User: The target is cell division protein ZapA, from Eubacteriales.
Target sequence: MGMATSKVRLNICGSSYVVNTSESEDYMQNLADRLNLDMNELMASSNSVSITTAAVMTALNYRDELEKASGSADNMRRQIKDYLEDAASAKMAAEEVRRENASLKRRIDELERRLRRSQSSQEAP
Starting binder sequence: SEEKEELKALILIFFLIMLAAQAVLEDQKDFFKEFKEDVKENPEPFGSEEGKELVKNNMEQADKDMEKLERIIESAEAIIEILEEELEEM

Co-folded model of the target and the binder:
Amino acid sequence: MGMATSKVRLNICGSSYVVNTSESEDYMQNLADRLNLDMNELMASSNSVSITTAAVMTALNYRDELEKASGSADNMRRQIKDYLEDAASAKMAAEEVRRENASLKRRIDELERRLRRSQSSQEAP
Amino acid sequence: SEEKEELKALILIFFLIMLAAQAVLEDQKDFFKEFKEDVKENPEPFGSEEGKELVKNNMEQADKDMEKLERIIESAEAIIEILEEELEEM
């Protein structure tokens, strides 16, 4: 069971937003706190919230999506690496089994030849 | 003025997001270009059903992530233009 997504309520510049995230609530609240500090400084000198609120929401969404894309890329690198290691191990195991099979076949052939010689000696008139 | 400085700060924030998105996008393009070449040069590990699914799933996810990053870059550029117009009108 990997990390599940959850809904985190964030207050950004006086407005409430609900974000679906796989990050901890602490991480998301810290991100919101950092954005609030920067944007509160900006908003303290402005009566209009419409364009500023949209910009803050967009910046938060873009930052979240950017971090997710970066983490996804790291996961893909790890999955490929792990797969190649597993494939190499499986190949080595298959080669070992093939060697054992060939060895056992030779041993069976040798024992069959010995058995035929033994039977011929007993049946010779 | 303080209003102008606030808009300049917002423009800078979106510009930095755009630059970061471009860096991640280029890194992913480079990685998957190399990965495609590796699969082509050494296809044996990826010939199994599991290997084929791994390649398919990773290529699909990479396409989705790159498309998302491209949209972020385009949208950030548009937002910067809107904010620059607002700044110019002040």
All structures and outcomes discussed here are computed; any change in binding is a prediction, not a measurement.
The first round is A21R + F32Y, both on the binder's first helix. Ala21 only grazes the target's Leu66, while Phe32 packs against the target's Met76. Does this variant bind the target more tightly than the best design so far, which is still the starting one?

Expert: No, far less tightly, by prediction. The model can't place this variant with confidence, so there are no new contacts to describe. One plausible reason is that Arg21 brings a long, charged side chain to a spot where a small one sat beside a leucine, but the two mutations can't be separated. The starting design stays the best.

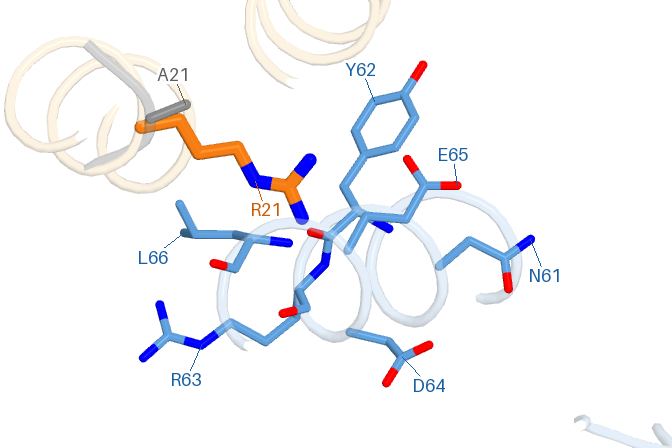
Close-up of A21R laid onto the earlier design's pose, with the old side chain gray, the new one orange and target residues, including Tyr62, Glu65 and Leu66, blue. Only one of the repeated predictions is pictured each time, with dashes for its possible hydrogen bonds; the text counts only contacts that most of the models share.

User: Next round, from the same design: E44D + I79R. Glu44, in the loop between the helices, forms a salt bridge with the target's Lys91. Ile79, on the second helix, packs on the target's Tyr62. What's your verdict: a help, a hindrance, or neither for binding?

Expert: A hindrance, and a large one, according to the prediction. Again the binder has no trustworthy placement, so the new contacts are unknown. Arg79 puts a positive charge where a greasy side chain met an aromatic ring, which may be part of the trouble. The starting design remains the one to build on.

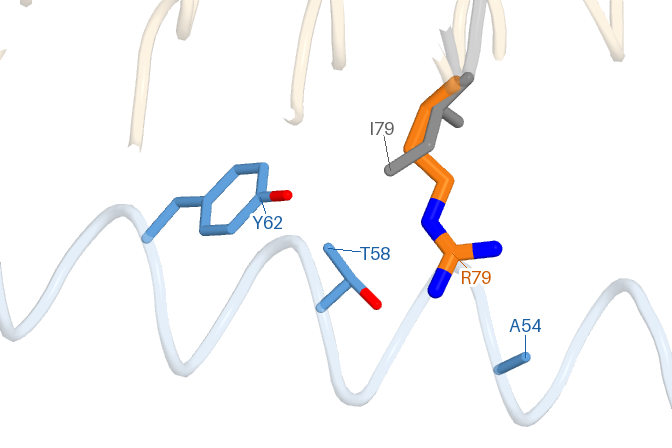
Close-up of I79R laid onto the earlier design's pose, with the target's Ala54, Thr58 and Tyr62.

User: Now A21Q + D65Y + K68R. Ala21 is the residue grazing Leu66. On the second helix, Asp65 packs on the target's Ala69 and hydrogen-bonds to its Ser72, and Lys68 packs on its Glu65. What does this do to affinity for the target?

Expert: It's predicted to reduce it greatly. No reliable pose emerges here either. Tyr65 replaces a small acid with a bulky ring, which may cost the contact with Ser72, but nothing shows which mutation matters most. The starting design is kept.

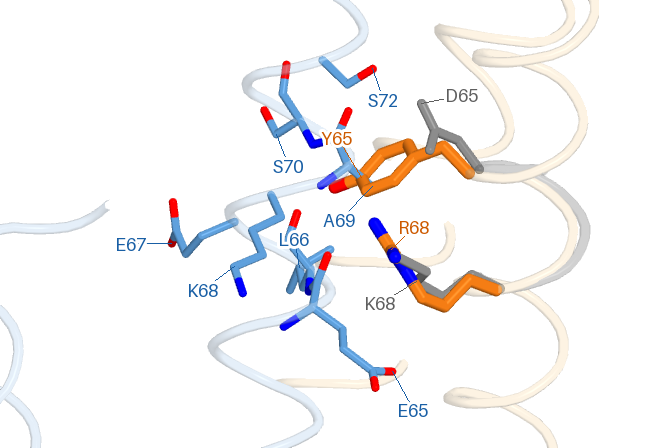
Close-up of D65Y and K68R laid onto the earlier design's pose, with the target's Glu65, Ala69 and Ser72 among the residues drawn.

User: This round moves along the second helix: R71Y + E81Q + E85Q. None of the three old residues holds a steady contact with the target. Is the interaction likely to be reinforced?

Expert: Yes, it's predicted to be reinforced. Tyr71 packs on the target's Leu31, Arg34 and Tyr62 and hydrogen-bonds to Asp38. Gln81 packs on Val19 and Asn20, with a hydrogen bond to Asn20's backbone; Gln85 packs on Tyr17 and bonds to Val18's backbone. Uncharged side chains that can both pack and hydrogen-bond probably suit this stretch, though the gain belongs to the trio. All three are carried forward in the new best design.

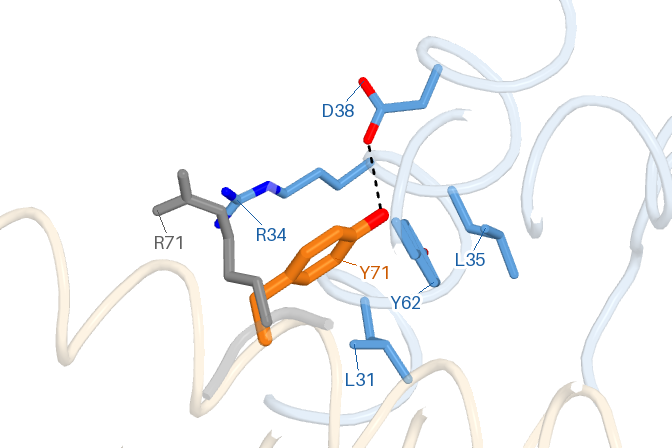
Close-up of R71Y, with the target's Leu31, Arg34, Leu35, Asp38 and Tyr62.

User: From that new best: Q61L + I79Q + Q81T, all on the second helix. Gln61 packs on the target's Met76, Ile79 now packs on its Leu35, and Gln81 holds Val19 and Asn20. Is complex formation favoured or disfavoured?

Expert: Disfavoured, the prediction says. Leu61 still packs on Met76, but Gln79 makes only loose contact around Leu35 and Met39, and Thr81 keeps Val19 while losing Asn20. A likely factor is the swap of a greasy side chain for a polar one at 79, alongside a shorter one at 81. None of these mutations is kept.

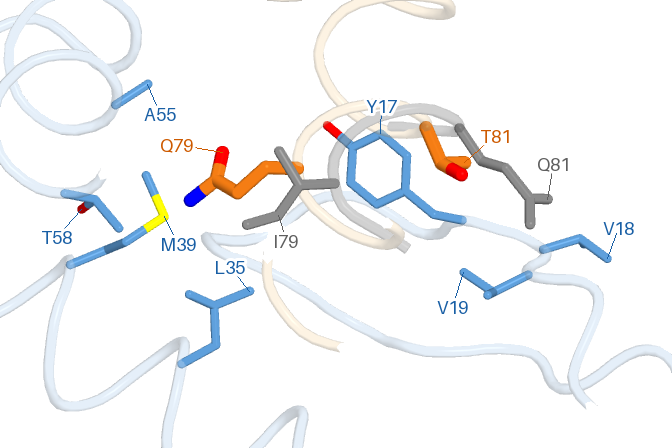
Close-up of Q81T and I79Q, with the target's Val19, Leu35 and Met39 among the residues drawn.

User: Then L69I + I82F. Leu69 packs on the target's Ala69; Ile82, nearer the end of the second helix, packs on its Ile12, Tyr17 and Ile51. Does this bind more tightly than the best design so far?

Expert: No, less tightly, as predicted. Ile69 keeps Ala69 and adds Leu66, but Phe82 keeps only Ile51. Nearby, the binder's Glu86 loses its hydrogen bond to Tyr17. Phenylalanine may be too bulky for position 82, though L69I came with it. The best design is unchanged.

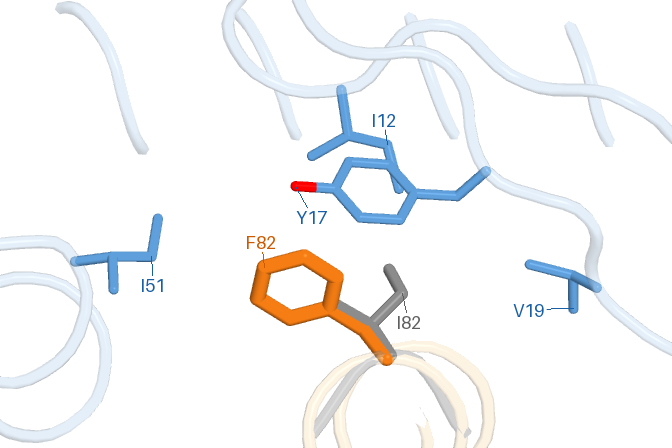
Close-up of I82F, with the target's Ile12, Tyr17, Val19 and Ile51.

User: F35L + E86D next. Phe35, on the first helix, packs on the target's Ile80. Glu86 hydrogen-bonds to Tyr17 and packs on Tyr17 and Ile51. A help, a hindrance, or neither?

Expert: Neither, really: predicted binding is about the same. Leu35 still packs on Ile80, and Asp86 keeps Tyr17 but drops Ile51. Each mutation preserves the character of the old side chain, greasy or acidic, which may explain the small effect. With no gain, neither is carried forward.

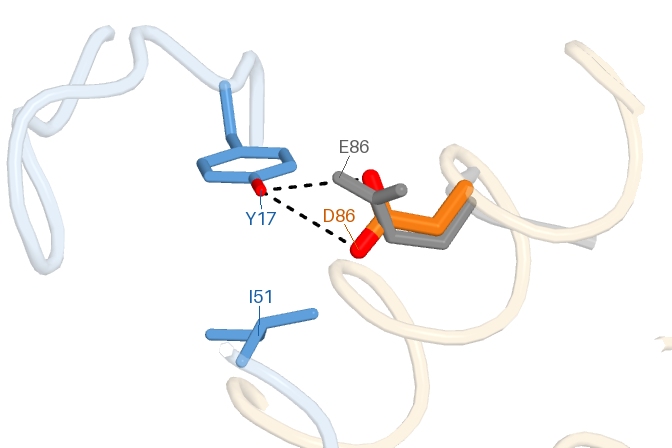
Close-up of E86D, with the target's Tyr17 and Ile51.

User: L10F + F31L + Y71E. On the first helix, Leu10 packs on the target's Ala55 and Val56, and Phe31 on its Arg77 and Ile80. Tyr71 has the contacts with Leu31, Arg34, Tyr62 and Asp38. What happens to affinity?

Expert: The prediction is that it falls. Phe10 adds Thr52 to its old contacts. Leu31 touches Ala73, Met76 and Arg77 but loses Ile80. Glu71 forms a salt bridge with Arg34 and still packs on Leu31, yet loses Tyr62 and Asp38. That new charge pair may not repay the lost aromatic contacts, although the other two mutations could contribute. The best design stands.

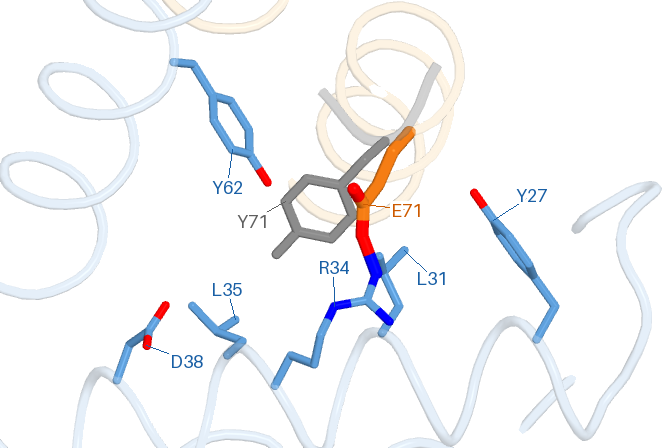
Close-up of Y71E, with the target's Leu31, Arg34, Asp38 and Tyr62 among the residues drawn.

User: I82K + E86A. Ile82 sits against Ile12, Tyr17 and Ile51, and Glu86 against Tyr17 and Ile51. Is the interaction likely to be reinforced?

Expert: No, likely undermined, on the model's reading. Neither Lys82 nor Ala86 keeps a steady contact with the target. A charged side chain is a poor match for a greasy patch, and alanine has little to reach with, so both changes may hurt. Neither is kept.

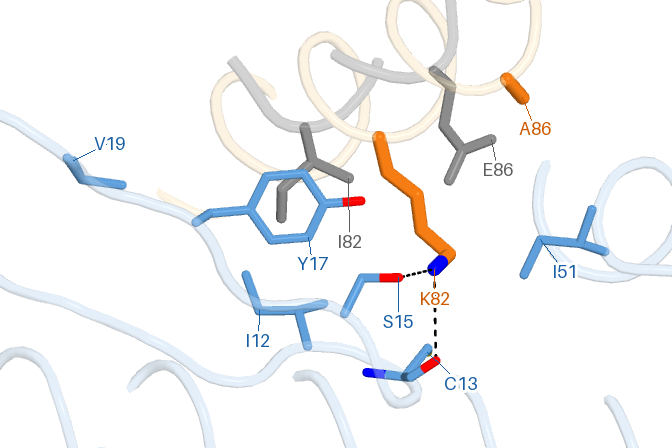
Close-up of I82K and E86A, with the target's Ile12, Tyr17 and Ile51 among the residues drawn.

User: E67D + Y71Q. Glu67 on the second helix lies loosely near the target's Arg34, and Tyr71 has its packing and its hydrogen bond to Asp38. Is complex formation favoured or disfavoured?

Expert: Disfavoured, by prediction. Asp67 has no steady contact, and Gln71 packs only on the target's Tyr27. Losing the aromatic ring at 71 is a likely contributor, but the pair was changed together. Tyr71 and Glu67 both stay.

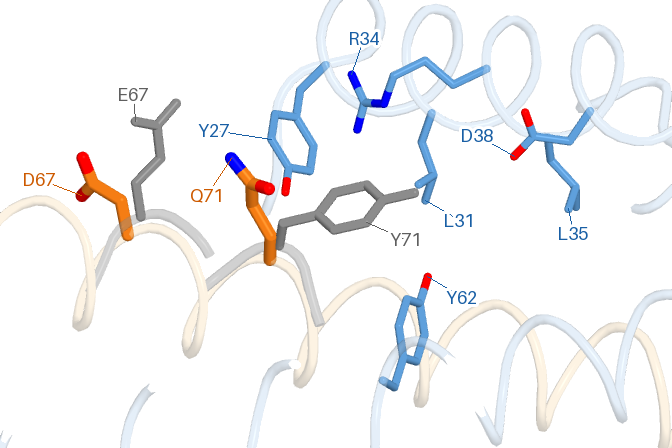
Close-up of Y71Q and E67D, with the target's Tyr27, Leu31, Arg34 and Asp38 among the residues drawn.

User: D27F + Q81L. Asp27, on the first helix, makes a salt bridge with the target's Arg77; Gln81 packs on Val19 and Asn20 and bonds to Asn20's backbone. Does this variant bind more tightly?

Expert: No, less tightly, the prediction suggests. Phe27 still packs on Arg77 but can't form the salt bridge. Leu81 keeps Val19 and loses both contacts with Asn20. Each swap gives up a polar interaction for a greasy side chain, probably at a cost. The best design doesn't change.

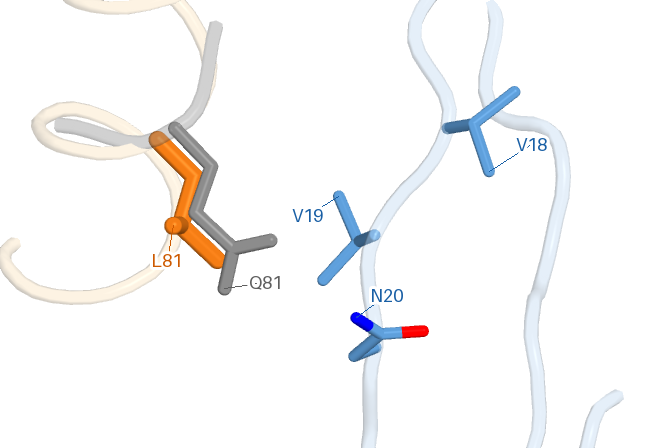
Close-up of Q81L, with the target's Val18, Val19 and Asn20.

User: A62Y + E74L + I82L, all on the second helix. Ala62 just reaches the target's Met76. Glu74 packs on Tyr27 but lies near Glu23, a like charge. Ile82 has its three greasy neighbours. Your verdict?

Expert: A hindrance, as computed. Tyr62 gains nothing firm on Met76. Leu74 escapes the like charge and packs on Leu31, but loses Tyr27. Leu82 keeps Tyr17 and loses Ile12 and Ile51, so a poorer fit there is one possible reason. The contacts don't settle which mutation dominates, and all three are dropped.

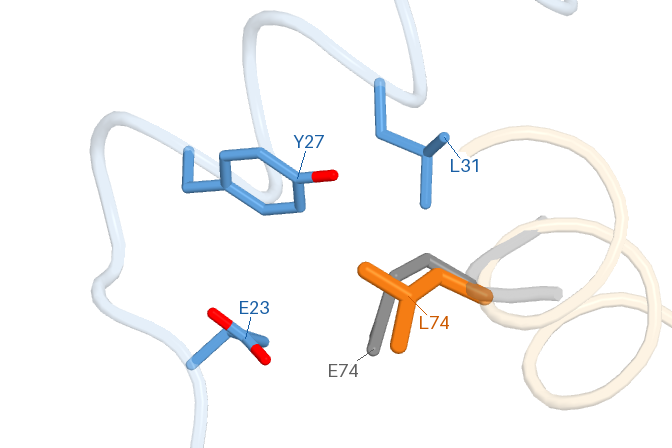
Close-up of E74L, with the target's Glu23, Tyr27 and Leu31.

User: I17M + E74V + I82F. Ile17, on the first helix, packs on the target's Ala59 and Tyr62; Glu74 and Ile82 are as before. What does this do to affinity?

Expert: It's expected to lower it. Met17 keeps its contacts and adds Arg63, Val74 packs on Met28 and Leu31, and Phe82 keeps Tyr17 and Ile51 but not Ile12. The neighbouring Gln81 loses Val19 and Asn20, perhaps because the larger ring at 82 disturbs it. The previous best is retained.

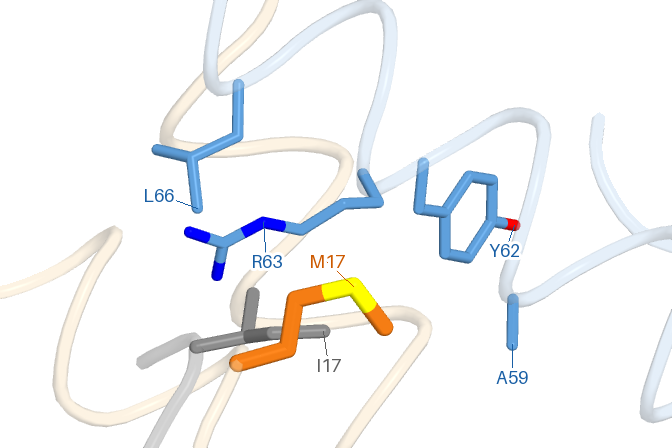
Close-up of I17M, with the target's Ala59, Tyr62, Arg63 and Leu66.

User: A21I + E86F. Ala21 grazes Leu66, and Glu86 has its hydrogen bond to Tyr17 plus packing on Tyr17 and Ile51. Would this reinforce the interaction?

Expert: No, the prediction is that it weakens it. Ile21 now packs properly on Leu66, and Phe86 still packs on Tyr17 and Ile51, but the hydrogen bond is gone. Phenylalanine's side chain can't replace that polar contact, a likely but unproven reason. Ala21 and Glu86 remain.

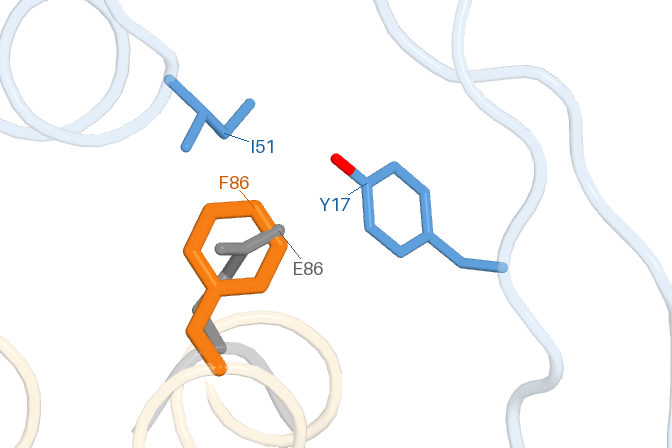
Close-up of E86F, with the target's Tyr17 and Ile51.

User: I17M + I72A. Ile17 packs on Ala59 and Tyr62, and Ile72, on the second helix, also packs on Tyr62. Favoured or disfavoured?

Expert: Disfavoured, in the model's estimate. Met17 packs on Ala59 and Arg63 but loses Tyr62, which Ala72 only brushes. Less greasy surface against that tyrosine probably matters, though the two mutations share the blame. Both isoleucines stay.

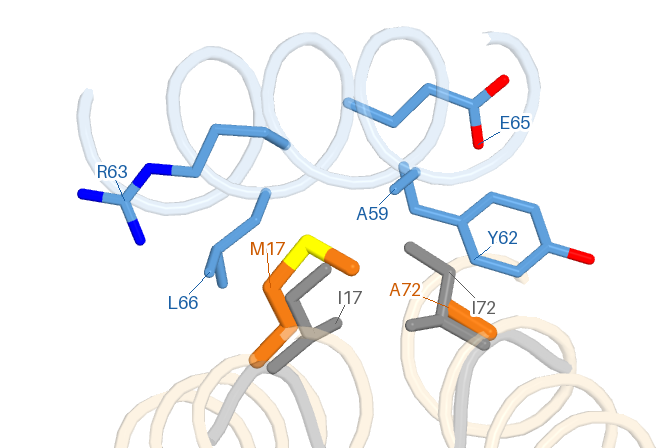
Close-up of I17M and I72A, with the target's Ala59, Tyr62 and Arg63 among the residues drawn.

User: S75T + I82V. Ser75, on the second helix, packs on and hydrogen-bonds to Tyr62. Ile82 packs on Ile12, Tyr17 and Ile51. Does this bind more tightly than the best design so far?

Expert: Yes, more tightly, by prediction. Thr75 keeps the hydrogen bond and the packing on Tyr62, and adds Leu31 and Leu35. Val82 keeps Tyr17 and Ile51 but gives up Ile12. Threonine's extra methyl group may account for some of the gain, but the pair isn't separated. Both mutations join the best design.

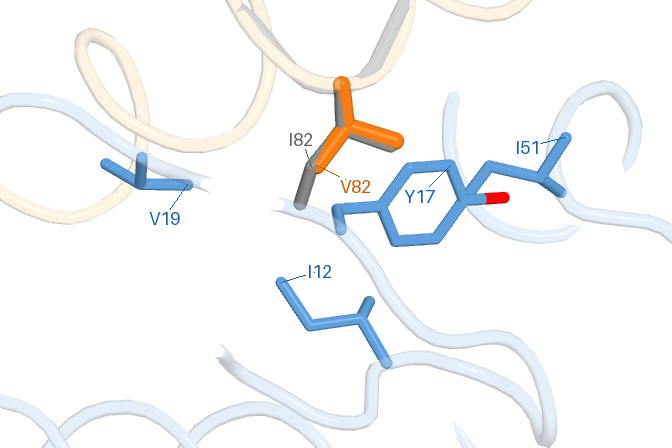
Close-up of I82V, with the target's Ile12, Tyr17, Val19 and Ile51.

User: From that design: F14Y + K68A + E86H. Phe14, on the first helix, packs on the target's Ala55, Thr58, Ala59 and Tyr62. Lys68 forms a salt bridge with Glu65, and Glu86 has its Tyr17 and Ile51 contacts. A help, a hindrance, or neither?

Expert: A hindrance, the prediction indicates. Tyr14 hydrogen-bonds to the backbone of Ala55 and Ala59 but loses Thr58. His86 keeps Glu86's contacts, while Ala68 has no steady contact at all. The lost charge pair with Glu65 is a plausible cause, not an isolated one. The three mutations are left out.

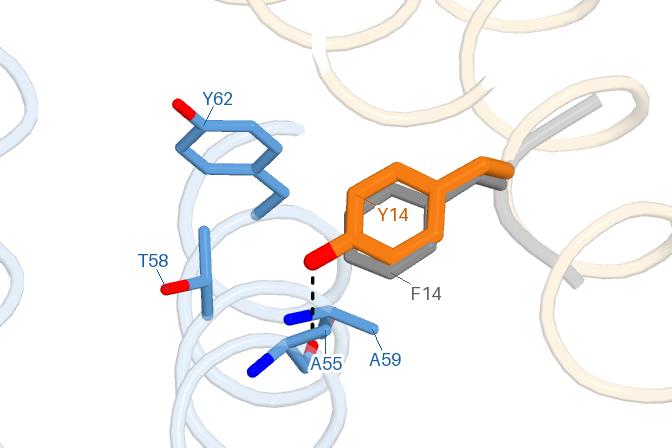
Close-up of F14Y, with the target's Ala55, Thr58, Ala59 and Tyr62.

User: Which design is best overall, then?

Expert: The one carrying R71Y + S75T + E81Q + I82V + E85Q, predicted to bind far better than the starting design.
Best design sequence: SEEKEELKALILIFFLIMLAAQAVLEDQKDFFKEFKEDVKENPEPFGSEEGKELVKNNMEQADKDMEKLEYIIETAEAIIQVLEQELEEM

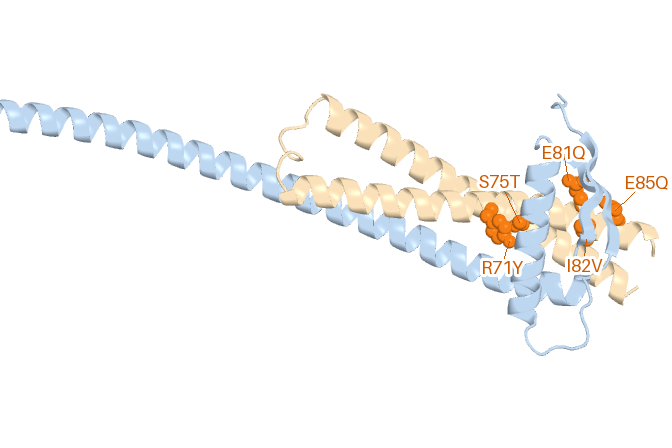
The whole final complex, with the target pale blue, the binder pale orange and the side chains that differ from the start as orange spheres.

User: What does this target want from a binder?

Expert: The predictions favor a greasy face on the first helix: Leu10, Phe14 and Ile17 against the target's Ala55, Ala59 and Tyr62, then Phe31, Phe32 and Phe35 towards Met76 and Ile80. Leu35 looks tolerable in place of Phe35.

On the second helix, keep Ile72 on Tyr62 and a greasy residue at 79; Arg79 and Gln79 both appear in weaker variants. Position 71 favors tyrosine, which packs and hydrogen-bonds, over glutamate or glutamine. Threonine suits 75, and compact, branched valine suits 82, where leucine, phenylalanine and lysine all sit in losing combinations. Gln81 and Gln85 reach the backbone of the target's edge at Asn20 and Val18; threonine and leucine at 81 lose Asn20.

Match charges too: Asp27 with Arg77, Glu44 with Lys91, Lys68 with Glu65. An acid at 86 serves Tyr17. The loop and the start of the second helix hold Tyr83 and Leu84, but residues 45 to 51 were never varied.

Avoid charge in greasy patches, and be wary of enlarging Ala21: arginine, glutamine and isoleucine all come with weaker predicted binding. Most of these mutations were made in company, so treat each single-position lesson as likely, not settled.